The target is the putative regulatory protein J6B51_00235 from Clostridia, possibly just one domain of it.

Target sequence: MKLVNIGYGNSIAENRIVAVVSPDSSPVKRIISDAKEKGLLIDATYGRKTKSVIVTDSTHVVLSAVSPETISGRVNENIGE

Starting nanobody, numbered sequentially along the chain: DVQLQESGGGLVQAGGSLRLSCAASGSPLTRNWVGWWRQAPGKEREFVARIFPGGSTRLADSVKGRFTISIDSAENTLALQMNRLKPEDTAVYYCFAAKRDFYWGQGTQVTVSS

In silico complex, binder last:
């Protein structure tokens, strides 16, 4: 099982990741608020600015201070292009 | 912006097959996190399948071995081949695409009769 570093010593299993996105859009903000309401939000930012919203296959949503581009690169392969 | 349009839903008998299609514009699907979610009446949204930008696929355990997910990069369409359908697969199926933002379509209804 491959683990993906999401900052501050935290990792997430690669096979659990559905998508990694920015927190800036209304649809993503709704995803965050829905997860928080259901007790499914995991804040892994350690108090820093959220840069990534990680959507998982279990409906948990993980917040990270690492950029979506960086996490995508860590998942496997370069994301370039 | 990415725009997504699902098609291919319908009514099918248990044991049958159906192929969903999702046409995308505004970004190449091969550079996005792409996949399918579904929502059955009275239930929470459920993950079905996704493809990483690097081509790696993941299917939910409930559909593994029965569904196949693929991208046609020339047509920029995402497909979900659904075989050996069960009544439990009845749901509205939504395609999604994500890179920095998360986009999804309006959904297509799949109904599996016993």
């Amino acid at each position: 099982m491959k683990l993906v570093n999401i900052g501050y010593g935290n990792s997430i299993a690669e096979n659990r990741i559905v998508a990694v996105v920015s927190p800036d859009s209304s649809p993503v903000k709704r995803i965050i608020s829905d997860a928080k309401e259901k007790g499914l939000l995991i804040d892994a930012t350690y108090g820093r600015k959220t840069k990534s919203v990680i959507v998982t296959d279990s409906t948990h949503v993980v917040l990270s201070a690492v950029s979506p581009e960086t996490i995508s690169g860590r998942v496997n392969e370069n994301i370039g292009e | 912006d990415v725009q997504l349009q699902e098609s291919g839903g319908g009514l099918v008998q248990a044991g049958g097959s159906l192929r969903l299609s999702c046409a995308a514009s505004g970004s190449p699907l091969t550079r996005n996190w792409v996949g399918w979610w579904r929502q059955a009446p009275g239930k929470e949204r459920e993950f079905v399948a996704r493809i990483f930008p690097g081509g790696s696929t993941r299917l939910a355990d409930s559909v593994k071995g029965r569904f196949t997910i693929s991208i046609d990069s020339a047509e920029n369409t995402l497909a979900l081949q659904m075989n050996r359908l069960k009544p439990e697969d009845t749901a509205v199926y939504y395609c999604f695409a994500a890179k920095r933002d998360f986009y999804w379509g309006q959904g297509t209804q799949v109904t599996v009769s016993s």

Every complex described here is a computer model, and every binding outcome is a prediction drawn from those models, not a measurement.

What does F96M/D101Q do to the binder's CDR3 loop? The mutant scores below the starting design, which remains the reference. Phe96 originally rests against the target's Val18, while Asp101 only grazes Val21 and Ser25. The mutant cannot be placed reliably on the target, so its contacts offer no explanation.

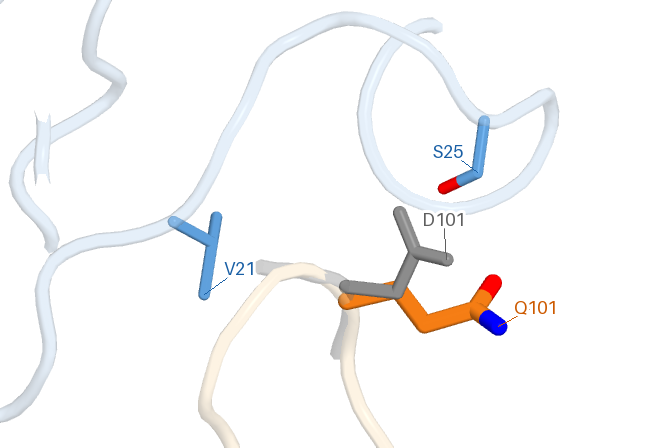
D101Q near the target's Val21 and Ser25, with the old side chain gray, the new one orange and target residues blue. Dashes in these pictures mark polar contacts in a single prediction; the text follows the consensus of the predictions, so the two can differ.

How does W33Y, in CDR1, fare? It scores far above the start and becomes the reference. Trp33 spreads over a hydrophobic patch on the target, from Ile17 through Val20 plus Val75. Tyr33 covers just Ala19 and Val20 and hydrogen-bonds to Ser72, while the binder's Phe102 leaves Val21. The smaller ring may fit more comfortably despite touching less.

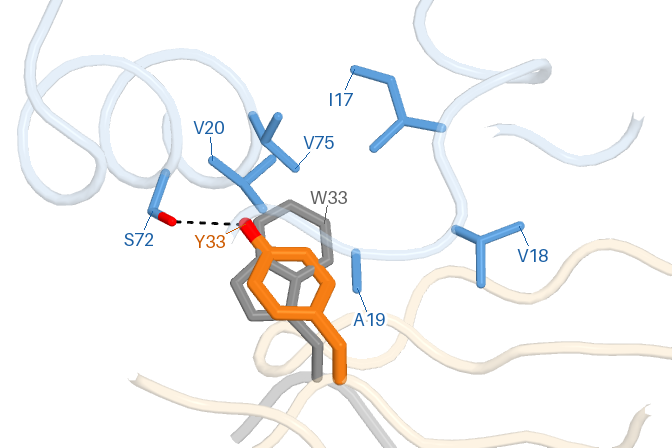
W33Y beside the target's Ile17 to Val20, Ser72 and Val75.

What about Y33W/R100D? This pair lands far below the reference. Tryptophan regains its broad footprint but lacks the hydrogen bond to Ser72. In CDR3, Arg100 had a backbone hydrogen bond with the target's Ser22 and salt bridges to Asp24 and Glu69, whereas Asp100 merely brushes Ser22. A negative charge probably suits this acidic area poorly, though either change could be costly.

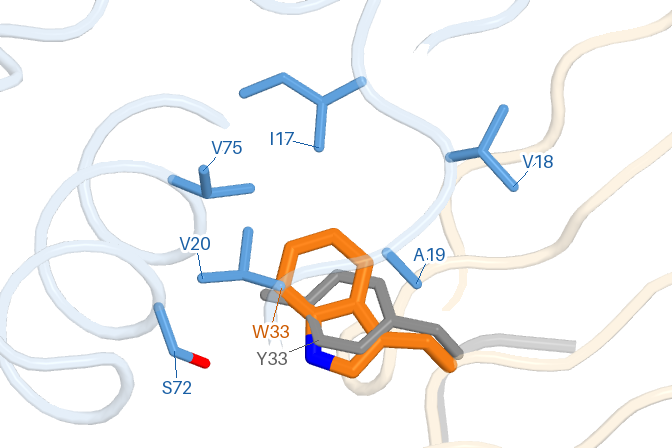
Y33W with the target's Ile17 to Val20, Ser72 and Val75.

What happens with Y33T alone? The mutant scores far below the reference. Threonine hardly reaches the target's Val18 and Ala19 and loses the Val20 and Ser72 contacts. The binder's Ser56 and Phe102 pick up Ile79 and Val21, but that apparently cannot replace a ring lying across the strand.

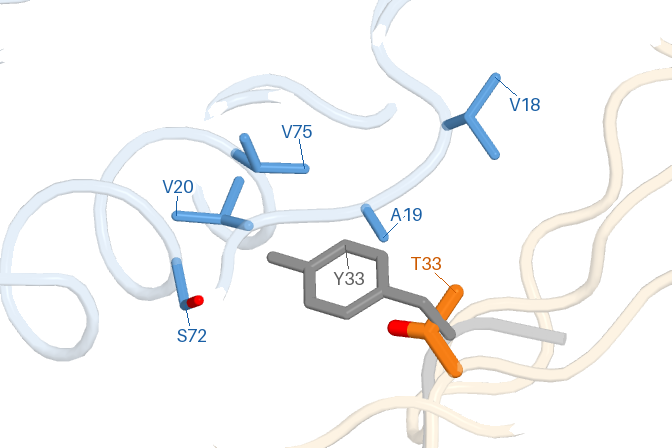
Y33T facing the target's Val18, Ala19, Val20, Ser72 and Val75.

Where does F52N/D101E land? Below the reference. In CDR2, Phe52 lay against the target's Glu14, Ile17 and Val75. Asn52 keeps Val75 and hydrogen-bonds to Glu14, which the binder's Arg50 now also engages, but it gives up Ile17. Glu101 touches Ser25 without the hydrogen bond Asp101 makes in the reference, and Phe102 loses Val55. The new polar contacts seem not to repay these losses.

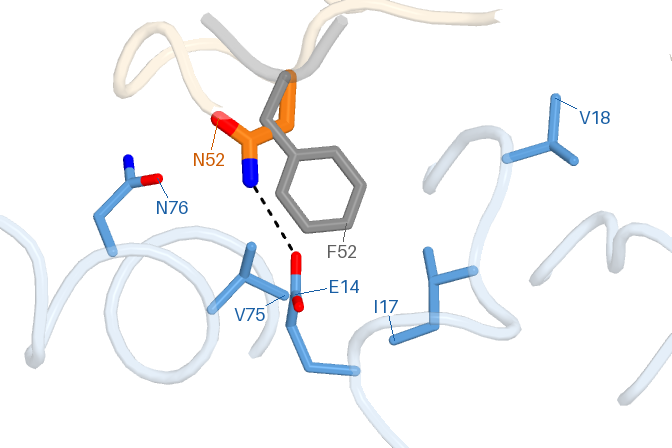
F52N among the target's Glu14, Ile17, Val18, Val75 and Asn76.

What is the effect of Y33F? It scores about level with the reference, so tyrosine stays. Phenylalanine still covers the target's Ala19 and Val20 but has no hydroxyl to offer Ser72. This suggests that the ring's fit matters more than that hydrogen bond.

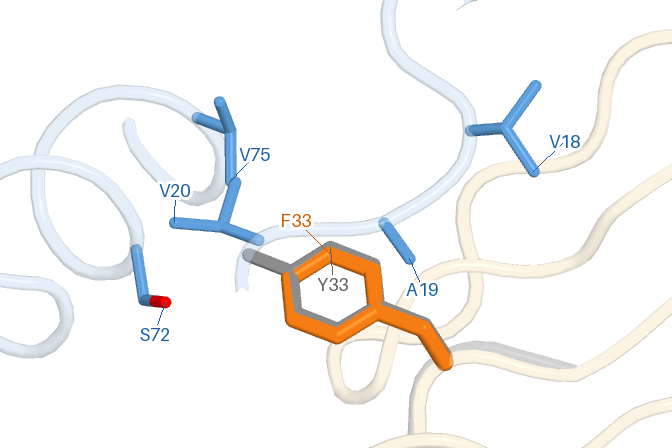
Y33F next to the target's Val18, Ala19, Val20, Ser72 and Val75.

How does S56Y, in CDR2, compare? The mutant comes in below the reference. Ser56 has no consistent partner on the target, and the much larger tyrosine only skims Glu14. The contacts do not explain the drop.

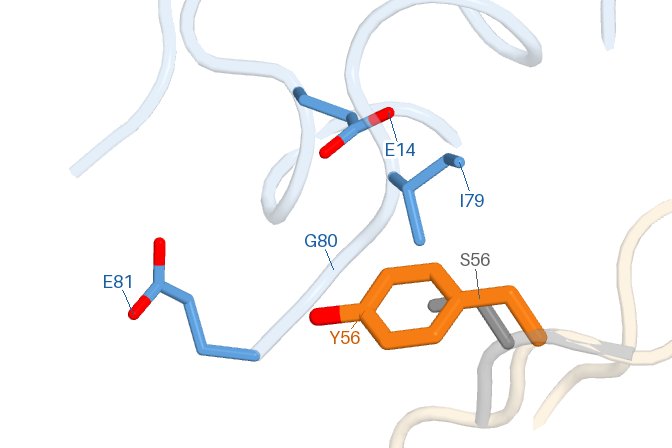
S56Y with the target's Glu14, Ile79, Gly80 and Glu81.

What comes of Y33W/R100S? It scores far below the reference. Trp33 again spreads across the hydrophobic patch, and the binder's Phe102 loses Val55. Ser100 keeps the backbone hydrogen bond to the target's Ser22 but cannot form salt bridges with Asp24 and Glu69. The missing charge may matter, although the tryptophan prevents a clean reading.

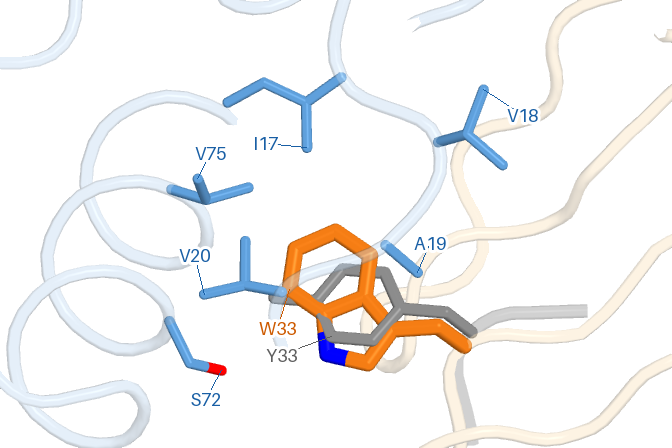
Y33W set against the target's Ile17 to Val20, Ser72 and Val75.

And R58G/F96R? The result is far below the reference, with no dependable model of the complex. Arg58, in CDR2, had touched the target's Asn15 and hydrogen-bonded to its backbone, and Phe96 had covered Val18. Removing one side chain and putting a charge beside a valine could each be harmful.

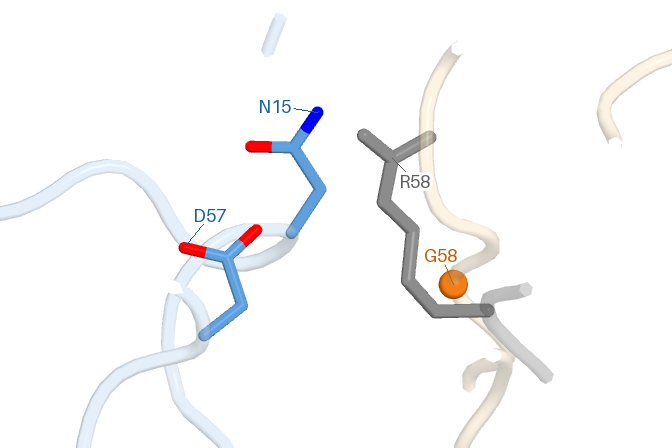
R58G near the target's Asn15 and Asp57.

How does R58N/D101H turn out? It too scores far below the reference. Asn58 preserves the hydrogen bond to the backbone of the target's Asn15 but no longer lies against that residue. His101 keeps the Ser25 hydrogen bond and nestles closer. The contacts change little for so large a fall, though both positions lose their charge.

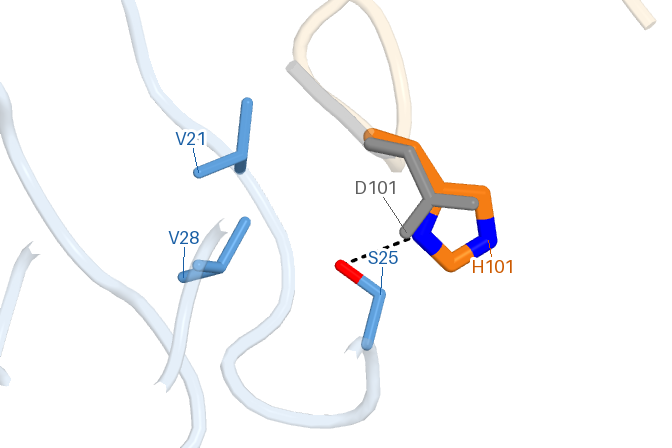
D101H beside the target's Val21, Ser25 and Val28.

What does Y33W/G54N bring? The mutant roughly ties with the reference, which is kept. Trp33 now reaches the target's Ile79 and hydrogen-bonds to the backbone of Val20, while Asn54, in CDR2, just grazes Asn76, as glycine did. The binder gains contacts at Ile79 and Gly80, but its Phe52 leaves Glu14 and Ile17, and its Trp37 leaves Thr59. This shifted arrangement may accommodate the bigger ring.

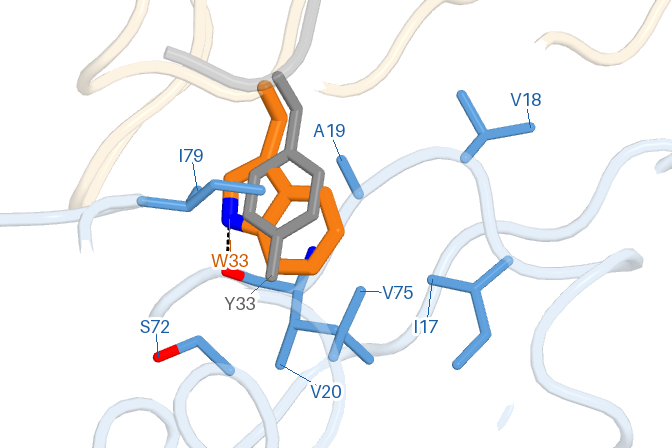
Y33W with the target's Ile17 to Val20, Ser72, Val75 and Ile79.

What follows from Y33R/F102L? A score far below the reference, and no trustworthy placement on the target. Tyr33 had covered the target's Ala19 and Val20, and Phe102, in CDR3, had met Ala19, Ile31 and Val55. These nonpolar surfaces plausibly favor rings over a charge or a smaller side chain, but the two effects cannot be separated.

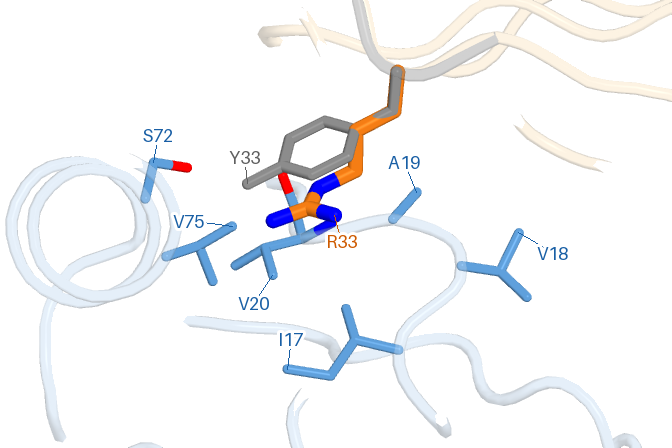
Y33R laid onto the earlier design's pose, with the target's Ile17 to Val20, Ser72 and Val75.

How does F52L/R58K do? It scores above the reference and takes its place, so both changes carry forward. Leu52 retains phenylalanine's contacts with the target's Glu14, Ile17 and Val75. Lys58 holds Asn15 as arginine did and forms a salt bridge with Asp57, while the binder's Arg50 adds a hydrogen bond to Glu14's backbone. Slimmer side chains of similar character may settle in better, though neither change is tested alone.

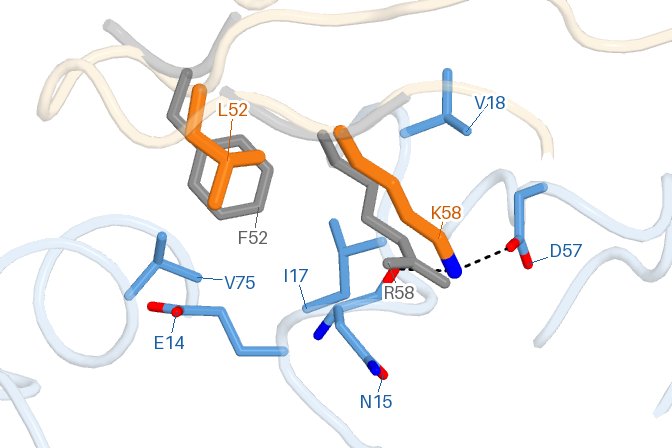
F52L/R58K among the target's Glu14, Asn15, Ile17, Val18, Asp57 and Val75.

Where does Y33W/K58L stand? Far below the new reference. Trp33 covers more of the target and even hydrogen-bonds to Ser72. Leu58 still touches Asn15, but can make neither the bond to its backbone nor the salt bridge to Asp57. The binder's Trp37 and Leu52 also lose Thr59 and Ile17. The lost polar links may contribute, as may the bulkier ring.

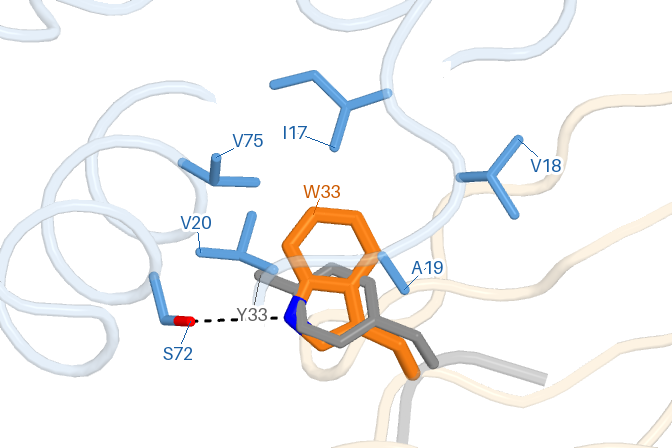
Y33W alongside the target's Ile17 to Val20, Ser72 and Val75.

What about R50K/L52A, both in CDR2? This mutant falls far below the reference. Arg50 lay against the target's Val18 and hydrogen-bonded to the backbones of Glu14 and Ile17. Lys50 keeps the Ile17 bond, touches Asn15 and forms a salt bridge with Glu14, but leaves Val18. Ala52 loses Ile17 and scarcely reaches Glu14 or Val75. Thinner hydrophobic coverage probably outweighs the polar gains, which include a bond from the binder's Ser56 to Glu14.

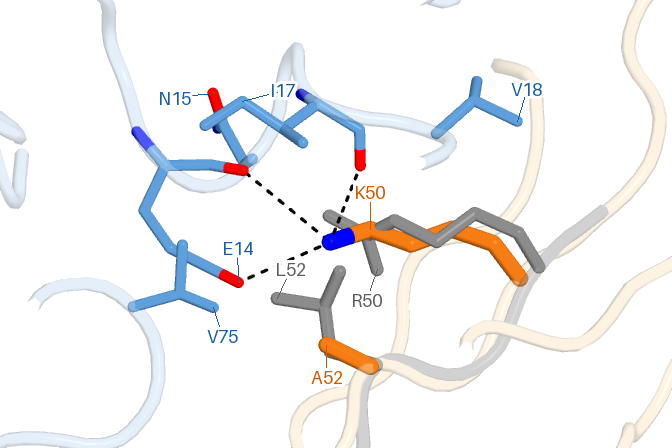
R50K/L52A with the target's Glu14, Asn15, Ile17, Val18 and Val75.

What does N32F/F102W do? It scores above the reference, and both changes are kept. Position 32, in CDR1, has no lasting target contact before or after. Trp102 keeps the target's Ala19 and Ile31 and extends to Val55. The binder's Asp101 comes to rest on Ser25, while Arg50 loses its Glu14 bond and Leu52 loses Ile17. The larger ring may fill its hydrophobic site better, but an indirect effect of Phe32 remains possible.

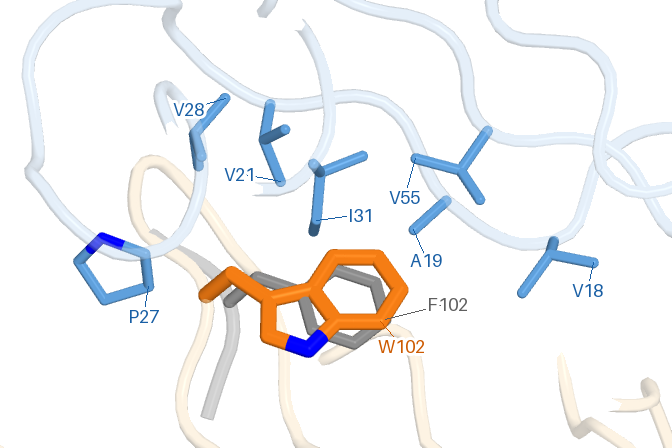
F102W among the target's Val18, Ala19, Val21, Pro27, Val28, Ile31 and Val55.

The best design overall carries N32F/W33Y/F52L/R58K/F102W. It scores far above the start, and its interface is modeled with confidence.

Final sequence: DVQLQESGGGLVQAGGSLRLSCAASGSPLTRFYVGWWRQAPGKEREFVARILPGGSTKLADSVKGRFTISIDSAENTLALQMNRLKPEDTAVYYCFAAKRDWYWGQGTQVTVSS

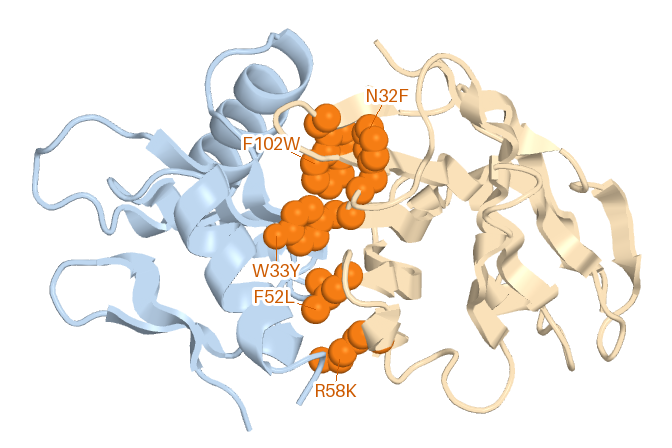
The final complex, with the target pale blue, the binder pale orange and side chains that differ from the start as orange spheres.

The predictions favor a binder that covers the target's Val18 to Val20 strand with well-fitted aromatic side chains. Position 33 has the clearest evidence, with tyrosine or phenylalanine preferred over threonine and, in most settings, tryptophan. The binder's Trp37, Phe47 and Phe96 surround Val18. The best design also has tryptophan at 102, against Ala19, Ile31 and Val55, and leucine at 52, against Glu14 and Val75.

Around that core, the models favor keeping the binder's Arg50 on the backbone of Ile17, a positive side chain at 58 near Asn15 and Asp57, and Arg100 by Ser22 and Glu69. Its Asp101 meets Ser25, and its Glu44, never varied, pairs with Lys38. These preferences are less certain, since none was tested alone.

The predictions argue against tyrosine at 56 and, more tentatively, against charges on the hydrophobic strand, small or polar residues at 52, and removing the positive charge at 58 or 100. Extra contacts alone do not ensure stronger predicted binding.